Substitutions in an antibody Fv directed at a bacterial glutathione S-transferase-like protein

The starting design was an antibody Fv set against a helix and an adjoining strand of its target, a bacterial glutathione S-transferase-like protein. All structures and binding outcomes here were predicted by computation, and none was measured in an assay.

Target: MSKQRLYHLCARDAWRAAASQGRYEGSALDRSDGFIHCSTLEQVEATANRFFAGRTDLVLLTINPARIDGDLRWEAAASRDGELFPHVYGVLPLEAVLSAETWQPDRDGLFRLSVTDDTPL

Starting design: VH: EVKLEESGGGLVQPGGSMKLSCVASGFDSRYYLMNWVRQSPEKGLEWVAEIVRTGRSAVTYYAESVKGRFTISSDKSKRSVYLQMNNLRAEDTGIYFCSLLIKNHTYWGQGTLVTVSS VL: QAVVTQESALTTSPGETVTLTCRSSTGAITDDNYINWVQEKPDHLFTGLIGGKDKRTPGVPARFSGSLIGDKAALTITGAQTDDEAIYFCALFHDDDLVFGGGTKLTVL

This is the structural model for those sequences.
């Protein structure tokens, strides 16, 4: 569990803005819900295809949960058949973000993880 | 304290290639934005390309006028950002600046002149 | 394609307050545009002034301040000095682009 990484999907321009300011408060949906939606590695592909299908502007953030200085909770999502998802309450510390990589769908419009680069923690 | 120094400009013929460098120092951050911006009498300041560094990864952006011809890249170990320019045109002539945006602070280098002429 | 418009020229006097503005063709400027201000002095000497709408870069005098006023971004110089004579550019993010204005030449007489 100490090596588990979390993942967050955001628009390319939202990450650009966060990096320029040194502050990320989440997407409009995250702010409306009151927490930043994150995924495990096992969850992120399904999340991308379910909620972000066809998007060509996605950035995949890889997050070290040990560097989150806020409240990390594992909560059930009603739309996901009760599966527990990691939620970050408050502001995501940018020092917790290990990488931010463009993620494009395949020619059939699906997001697939091919090879993940194991960024050191 | 933050210092940016561009180099690599000069005279080049249309269709030629050139690589600009920007050496950056005086800051320590896992994330930042570096931009190439050019100035010409005809167009004033014109954004060219941007690299958003996050740890080992980067996201790049390009102005439409340079897409497919220019490539922005970086070498973290050398504290350097590069602009590879291919298929140069007369309208690419200008003074090229690197500009750093980090934690709402903005810094500029001294510029390097690129002249594209036959 | 966003076009950013600034006054072409303004004149002020030492000690006066002057406000330079920046307008976007795509609509009102907001916090999402992340306005930047930069000063150009002779021989293409650029100095970053303001990032993130209103954050002064270290070393920038406190007489420079940034804000949003109505649909525009503004750079205010409170108590202008003769060495503030320069060209001032604003820049904003729109979609994938960083877009610069045409610059305002400020004369201090």

Residues are numbered sequentially along each chain, with H: and L: marking the heavy and light chains and no prefix marking the target. Along the helix, Arg12 and Arg16 formed salt bridges with L:Asp96 and H:Glu50, respectively, and both lay against H:Tyr61. H:Leu33 covered Ala19 and Ser20, while H:Tyr31 rested on Ala19, Gly22 and Leu94. From CDR-H2, H:Thr54 hydrogen-bonded to Trp15 and H:Ser57 to the strand backbone at Ala100. Each mutant was built on and compared with the template, the best design up to that point.

In silico, the affinity of H:Leu33Ile+H:Lys103Arg fell far below that of the template. No reliable pose emerged. The original residues had both met Ser20, the leucine by packing and the lysine through its backbone, but neither substitution could be blamed individually.

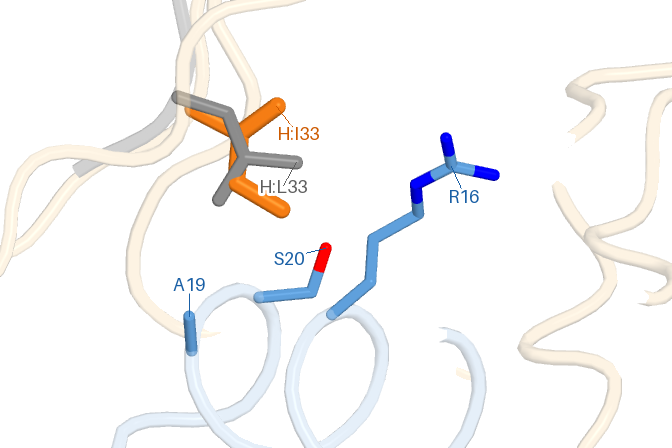
H:Leu33Ile near Arg16, Ala19 and Ser20, with the old side chain gray, the new one orange and target residues blue. These views use one predicted model apiece and draw its polar contacts as dashes; a bond that most other predictions lack is treated as absent in the text.

H:Tyr31His+H:Arg56Gln+L:Asp95Glu+L:Asp97Thr was predicted to bind about as tightly as the template. The histidine gave up Ala19 and Gly22 but hydrogen-bonded to the Leu94 backbone, and H:56 remained peripheral. L:Glu95 kept a backbone bond to Arg16, while another passed from L:Asp96 to L:Thr97. Gains and losses apparently balanced.

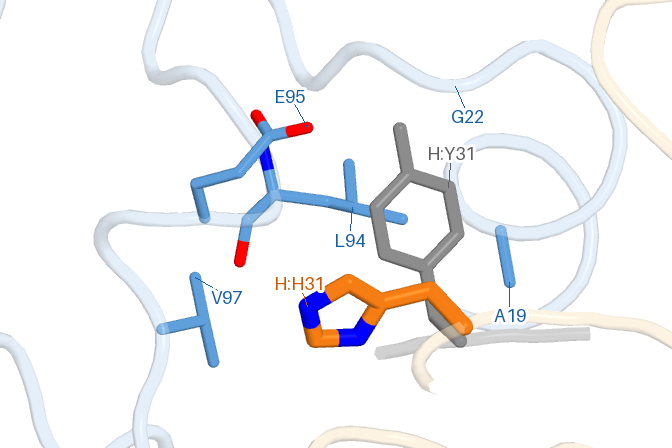
H:Tyr31His beside Ala19, Gly22 and Leu94.

Given H:Tyr31Ala+H:Ser57Met, the mutant was expected to fall far short of the template. It could not be placed with confidence. Removing an aromatic ring from the Leu94 patch and a small hydroxyl group from beside the strand may both have contributed.

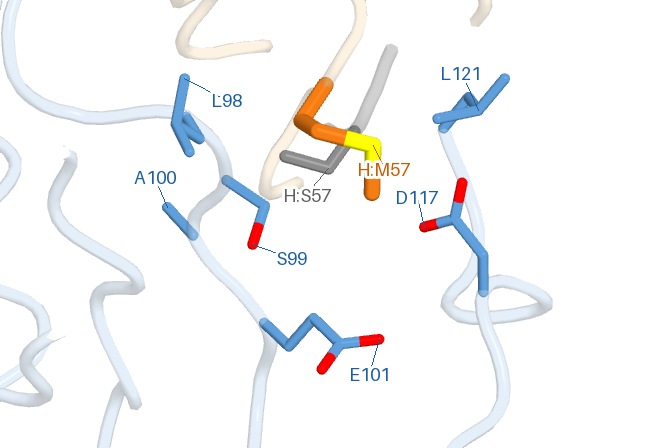
H:Ser57Met beside Ser99, Ala100 and Glu101.

The modelled complex with H:Gly55Leu was about as tight as before. Like the glycine, the leucine only grazed Leu98, so its hydrophobic bulk probably found little to bury. Nearby, H:Val52 gained packing on Trp15 and Ala19 as H:Thr54 lost its bond to Trp15.

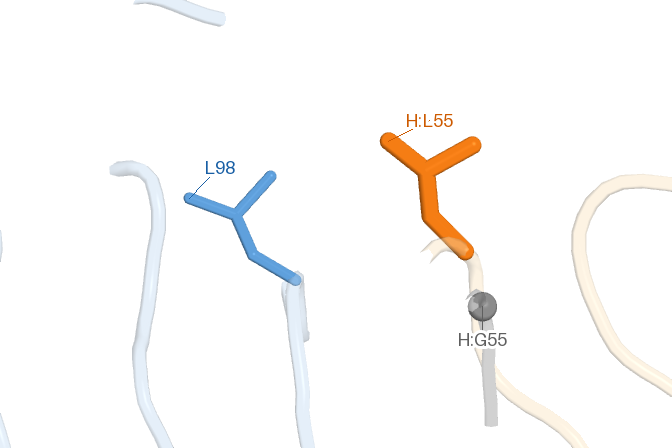
H:Gly55Leu near Leu98.

Versus the template, H:Ser57Lys+H:Lys103Asn was predicted to bind better. In a shifted pose, the lysine formed a salt bridge with Glu101 and paired its backbone with that of Leu98, replacing the serine's bond to Ala100. H:Asn103 lost the backbone bond to Ser20. The new grip on the strand plausibly outweighed that loss, and both substitutions were carried forward.

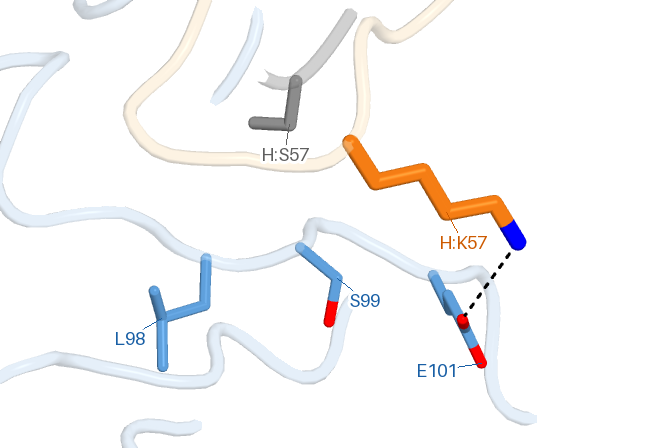
H:Ser57Lys in superimposed poses, with Leu98, Ser99 and Glu101.

The computed affinity of H:Arg53Ile improved on that of the template. Both side chains made only glancing contact with Leu94, so the contacts did not explain the gain. The isoleucine was retained.

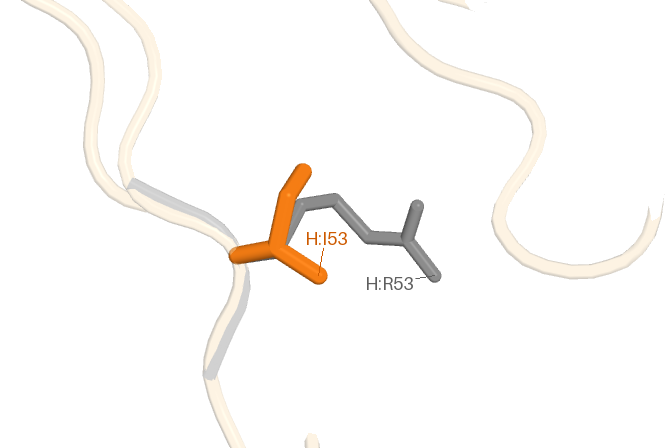
H:Arg53Ile, with no target residue close enough to be drawn.

H:Arg56His gave a far looser binder in the prediction. By this stage the arginine formed a salt bridge with Asp117, hydrogen-bonded to the Pro120 backbone and lay against Leu98 and Thr119. The shorter, largely neutral histidine kept only Leu98. Reach and charge seemed to matter in this pose, unlike the starting one, where the arginine was scarcely engaged and a mutant carrying glutamine had held level.

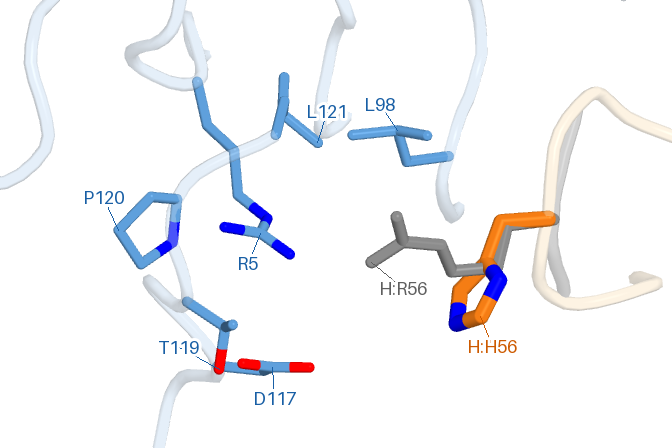
H:Arg56His among Leu98, Asp117, Thr119 and Pro120.

With H:Tyr31Ser+H:Val52Ile, the mutant was expected to roughly equal the template. The serine stayed against Leu94 and Glu95 and hydrogen-bonded to the latter, which also gained a salt bridge from H:Lys76. The isoleucine added Trp15 to the valine's contacts with Ala19 and Leu94. These additions may only have offset the missing ring, and neither substitution was kept.

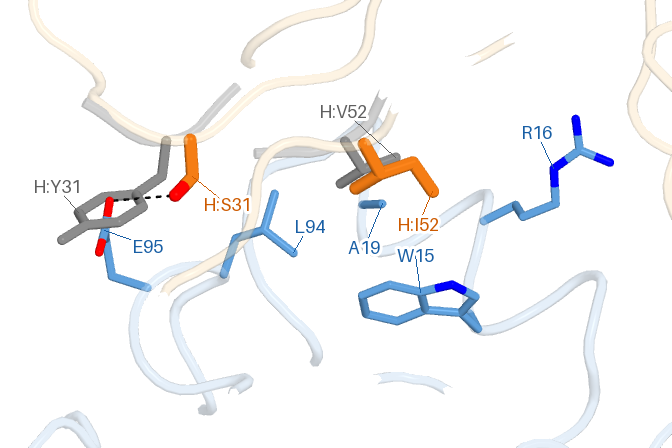
H:Val52Ile and H:Tyr31Ser with Trp15, Ala19, Leu94 and Glu95.

The complex bearing H:Tyr31Trp+H:Val59Thr+H:Leu101Met+L:Tyr34Phe was predicted to be much looser. H:Leu101 and L:Tyr34 had both rested on Ser20, and H:Tyr31 on Leu94 and Glu95. Several supports thus changed at once, and without a dependable pose the cause remained unclear.

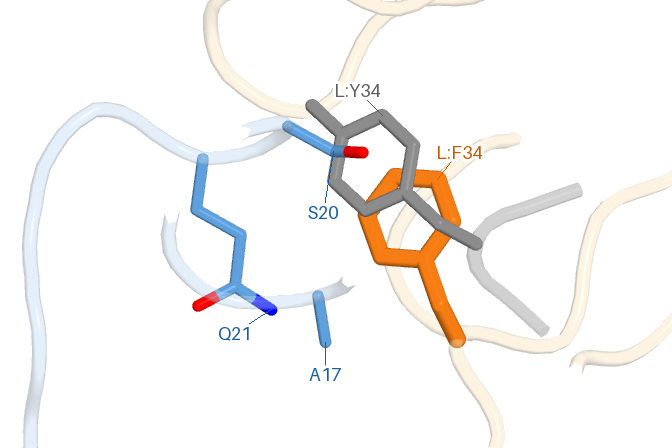
L:Tyr34Phe beside Ala17, Ser20 and Gln21.

Relative to the template, H:Tyr31Lys+H:Tyr32Phe+H:Ile53Val+L:Asp97Thr bound far worse in the model. Again no trustworthy pose was found. Of the replaced residues only H:Tyr31 had packed appreciably on the target, which made a charged lysine beside Leu94 a suspect, though an unproven one.

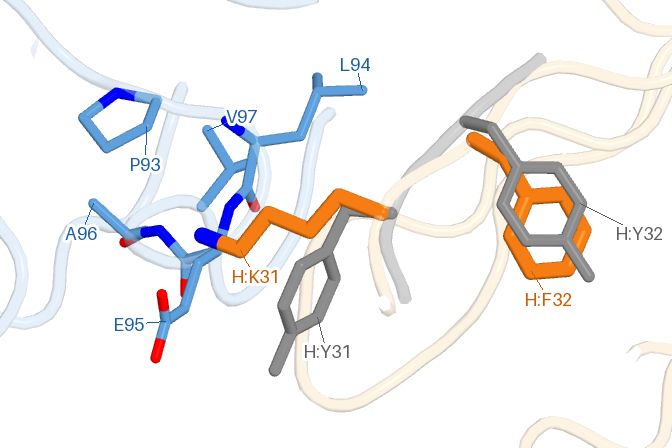
H:Tyr31Lys and H:Tyr32Phe in superimposed models, near Leu94, Glu95 and Val97.

In silico, affinity rose far above the template's with H:Val52Ile+H:Thr54Val+H:Lys57Ser+H:Leu101Thr. The pose shifted, and H:Ile52 left Leu94 to pack on Trp15, Arg16 and Ala19. H:Val54, which has threonine's shape without its hydroxyl group, traded a bond to the Val97 backbone for packing on Trp15, Val97, Leu98 and Ser99. The restored serine gave up the salt bridge but regained the Ala100 backbone, and H:Thr101 stayed on Ser20. H:Val59 also settled on Trp15.

Nonpolar enclosure of this tryptophan probably outweighed the lost polar bonds, although no single substitution could be credited. All four entered the template.

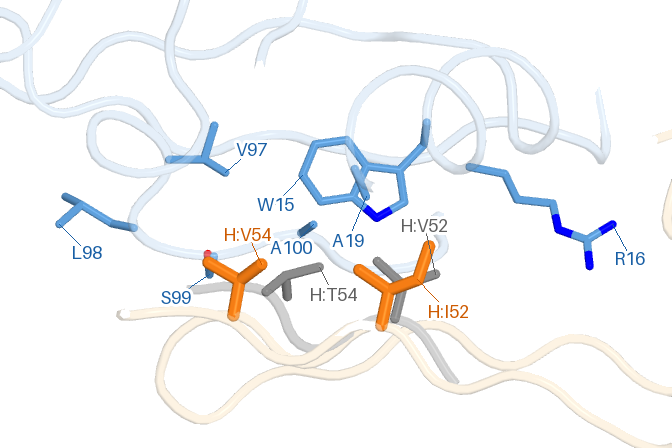
H:Thr54Val and H:Val52Ile in superimposed poses, with Trp15, Arg16, Ala19 and Val97 to Ser99.

H:Ile52Thr+L:Asp95Ile+L:Asp96His+L:Asp97Thr yielded a much weaker predicted binder. H:Thr52 hydrogen-bonded to Trp15 but no longer packed on it or on Arg16. L:His96 turned to Asp13, abandoning the Arg12 salt bridge, and the backbone bonds from L:96 and L:97 to Arg16 disappeared. Stripping the acidic groups from CDR-L3 probably suited these arginines poorly, with the lost packing a possible further cost.

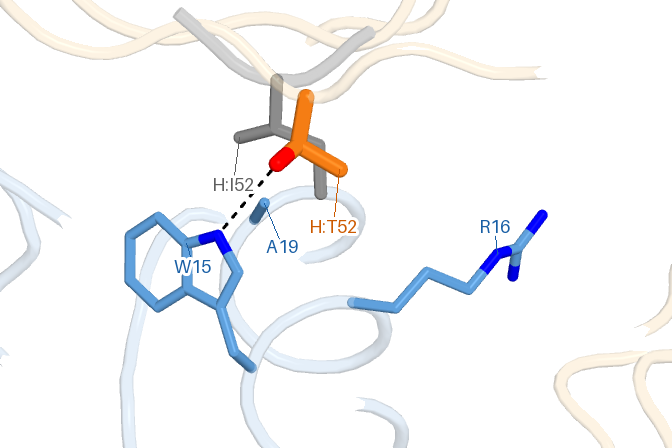
H:Ile52Thr beside Trp15, Arg16 and Ala19.

Given H:Tyr31Ser+H:Leu33Asn+H:Ile52Asn+L:Tyr34Leu, binding was expected to fall well short of the template's. In an altered pose, the new heavy-chain residues hydrogen-bonded to the backbones of Leu94, Ser20 and Ala19, respectively. However, H:52 lost Trp15 and Arg16, H:Val54 left Leu98 and Ser99, and L:Leu34 moved from Ser20 to Ala17. Polar groups must shed water to form such bonds, and here they seemed a poor exchange for nonpolar packing.

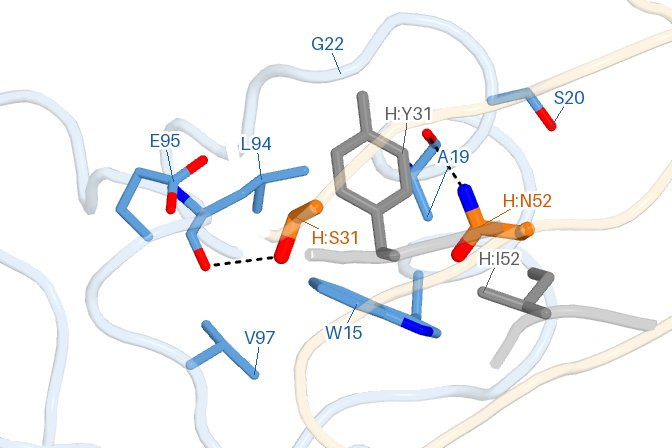
H:Tyr31Ser and H:Ile52Asn with Trp15, Ala19, Leu94 and Glu95.

The modelled complex with L:Asp97Arg was looser than the template's. The arginine made no stable contact, and both it and L:Asp96 lacked the earlier backbone bonds to Arg16. A positive charge near Arg16 may have displaced the loop. Threonine had been tolerated here in one earlier combination, so aspartate itself was perhaps not essential.

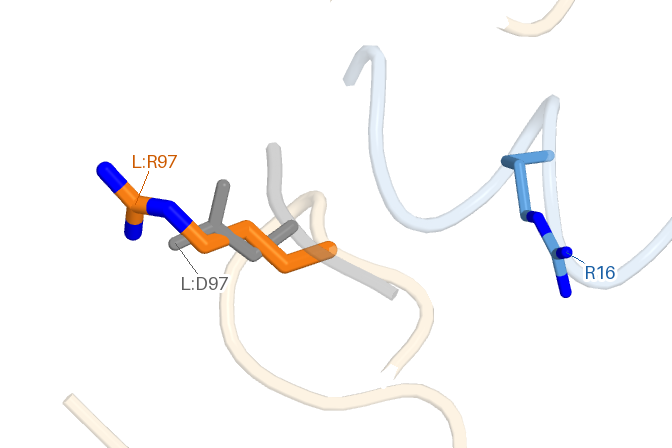
L:Asp97Arg near Arg16.

Versus the template, H:Ile52Met+H:Ile102Gln was predicted to bind far worse. The methionine kept Trp15 and Ala19 but lost Arg16, and H:Val54 again left Leu98 and Ser99. H:102 merely brushed Ser20 before and after. This suggested that branched shape mattered at H:52 as well as hydrophobicity, although an indirect effect of the glutamine could not be excluded.

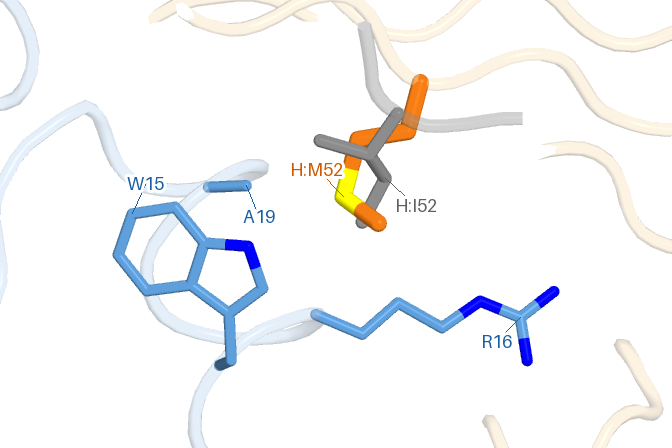
H:Ile52Met beside Trp15, Arg16 and Ala19.

The best design overall was therefore the template carrying H:Val52Ile+H:Arg53Ile+H:Thr54Val+H:Leu101Thr+H:Lys103Asn, with H:57 returned to serine. It was predicted to bind far better than the starting design, through a confidently modelled interface.

Final design: VH: EVKLEESGGGLVQPGGSMKLSCVASGFDSRYYLMNWVRQSPEKGLEWVAEIIIVGRSAVTYYAESVKGRFTISSDKSKRSVYLQMNNLRAEDTGIYFCSLTINNHTYWGQGTLVTVSS VL: QAVVTQESALTTSPGETVTLTCRSSTGAITDDNYINWVQEKPDHLFTGLIGGKDKRTPGVPARFSGSLIGDKAALTITGAQTDDEAIYFCALFHDDDLVFGGGTKLTVL

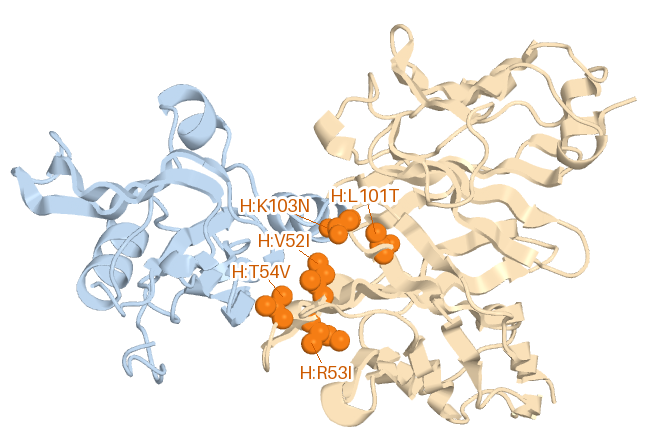
The final complex, with the target pale blue, the binder pale orange and side chains that differ from the start as orange spheres.

Taken together, the predictions favored branched nonpolar side chains around Trp15 and the adjoining strand: isoleucine at H:52 and valine at H:54 and H:59, with serine at H:57 bonding to the Ala100 backbone. For Arg12 and Arg16 they favored acidic partners at L:96 and H:50, aromatic cover from H:Tyr61 and L:Phe93, and backbone bonds from CDR-L3. Ala19 to Gln21 were held by H:Leu33, H:Thr101, H:Asn104 and L:Tyr34, and Leu94 by H:Tyr31. Isoleucine was preferred to arginine at H:53, and arginine to histidine at H:56 where it reached Asp117.

The predictions disfavored a positive charge at L:97 and, on the evidence of combined substitutions, polar or unbranched residues at H:52, replacement of H:Leu33, and wholesale removal of the CDR-L3 aspartates.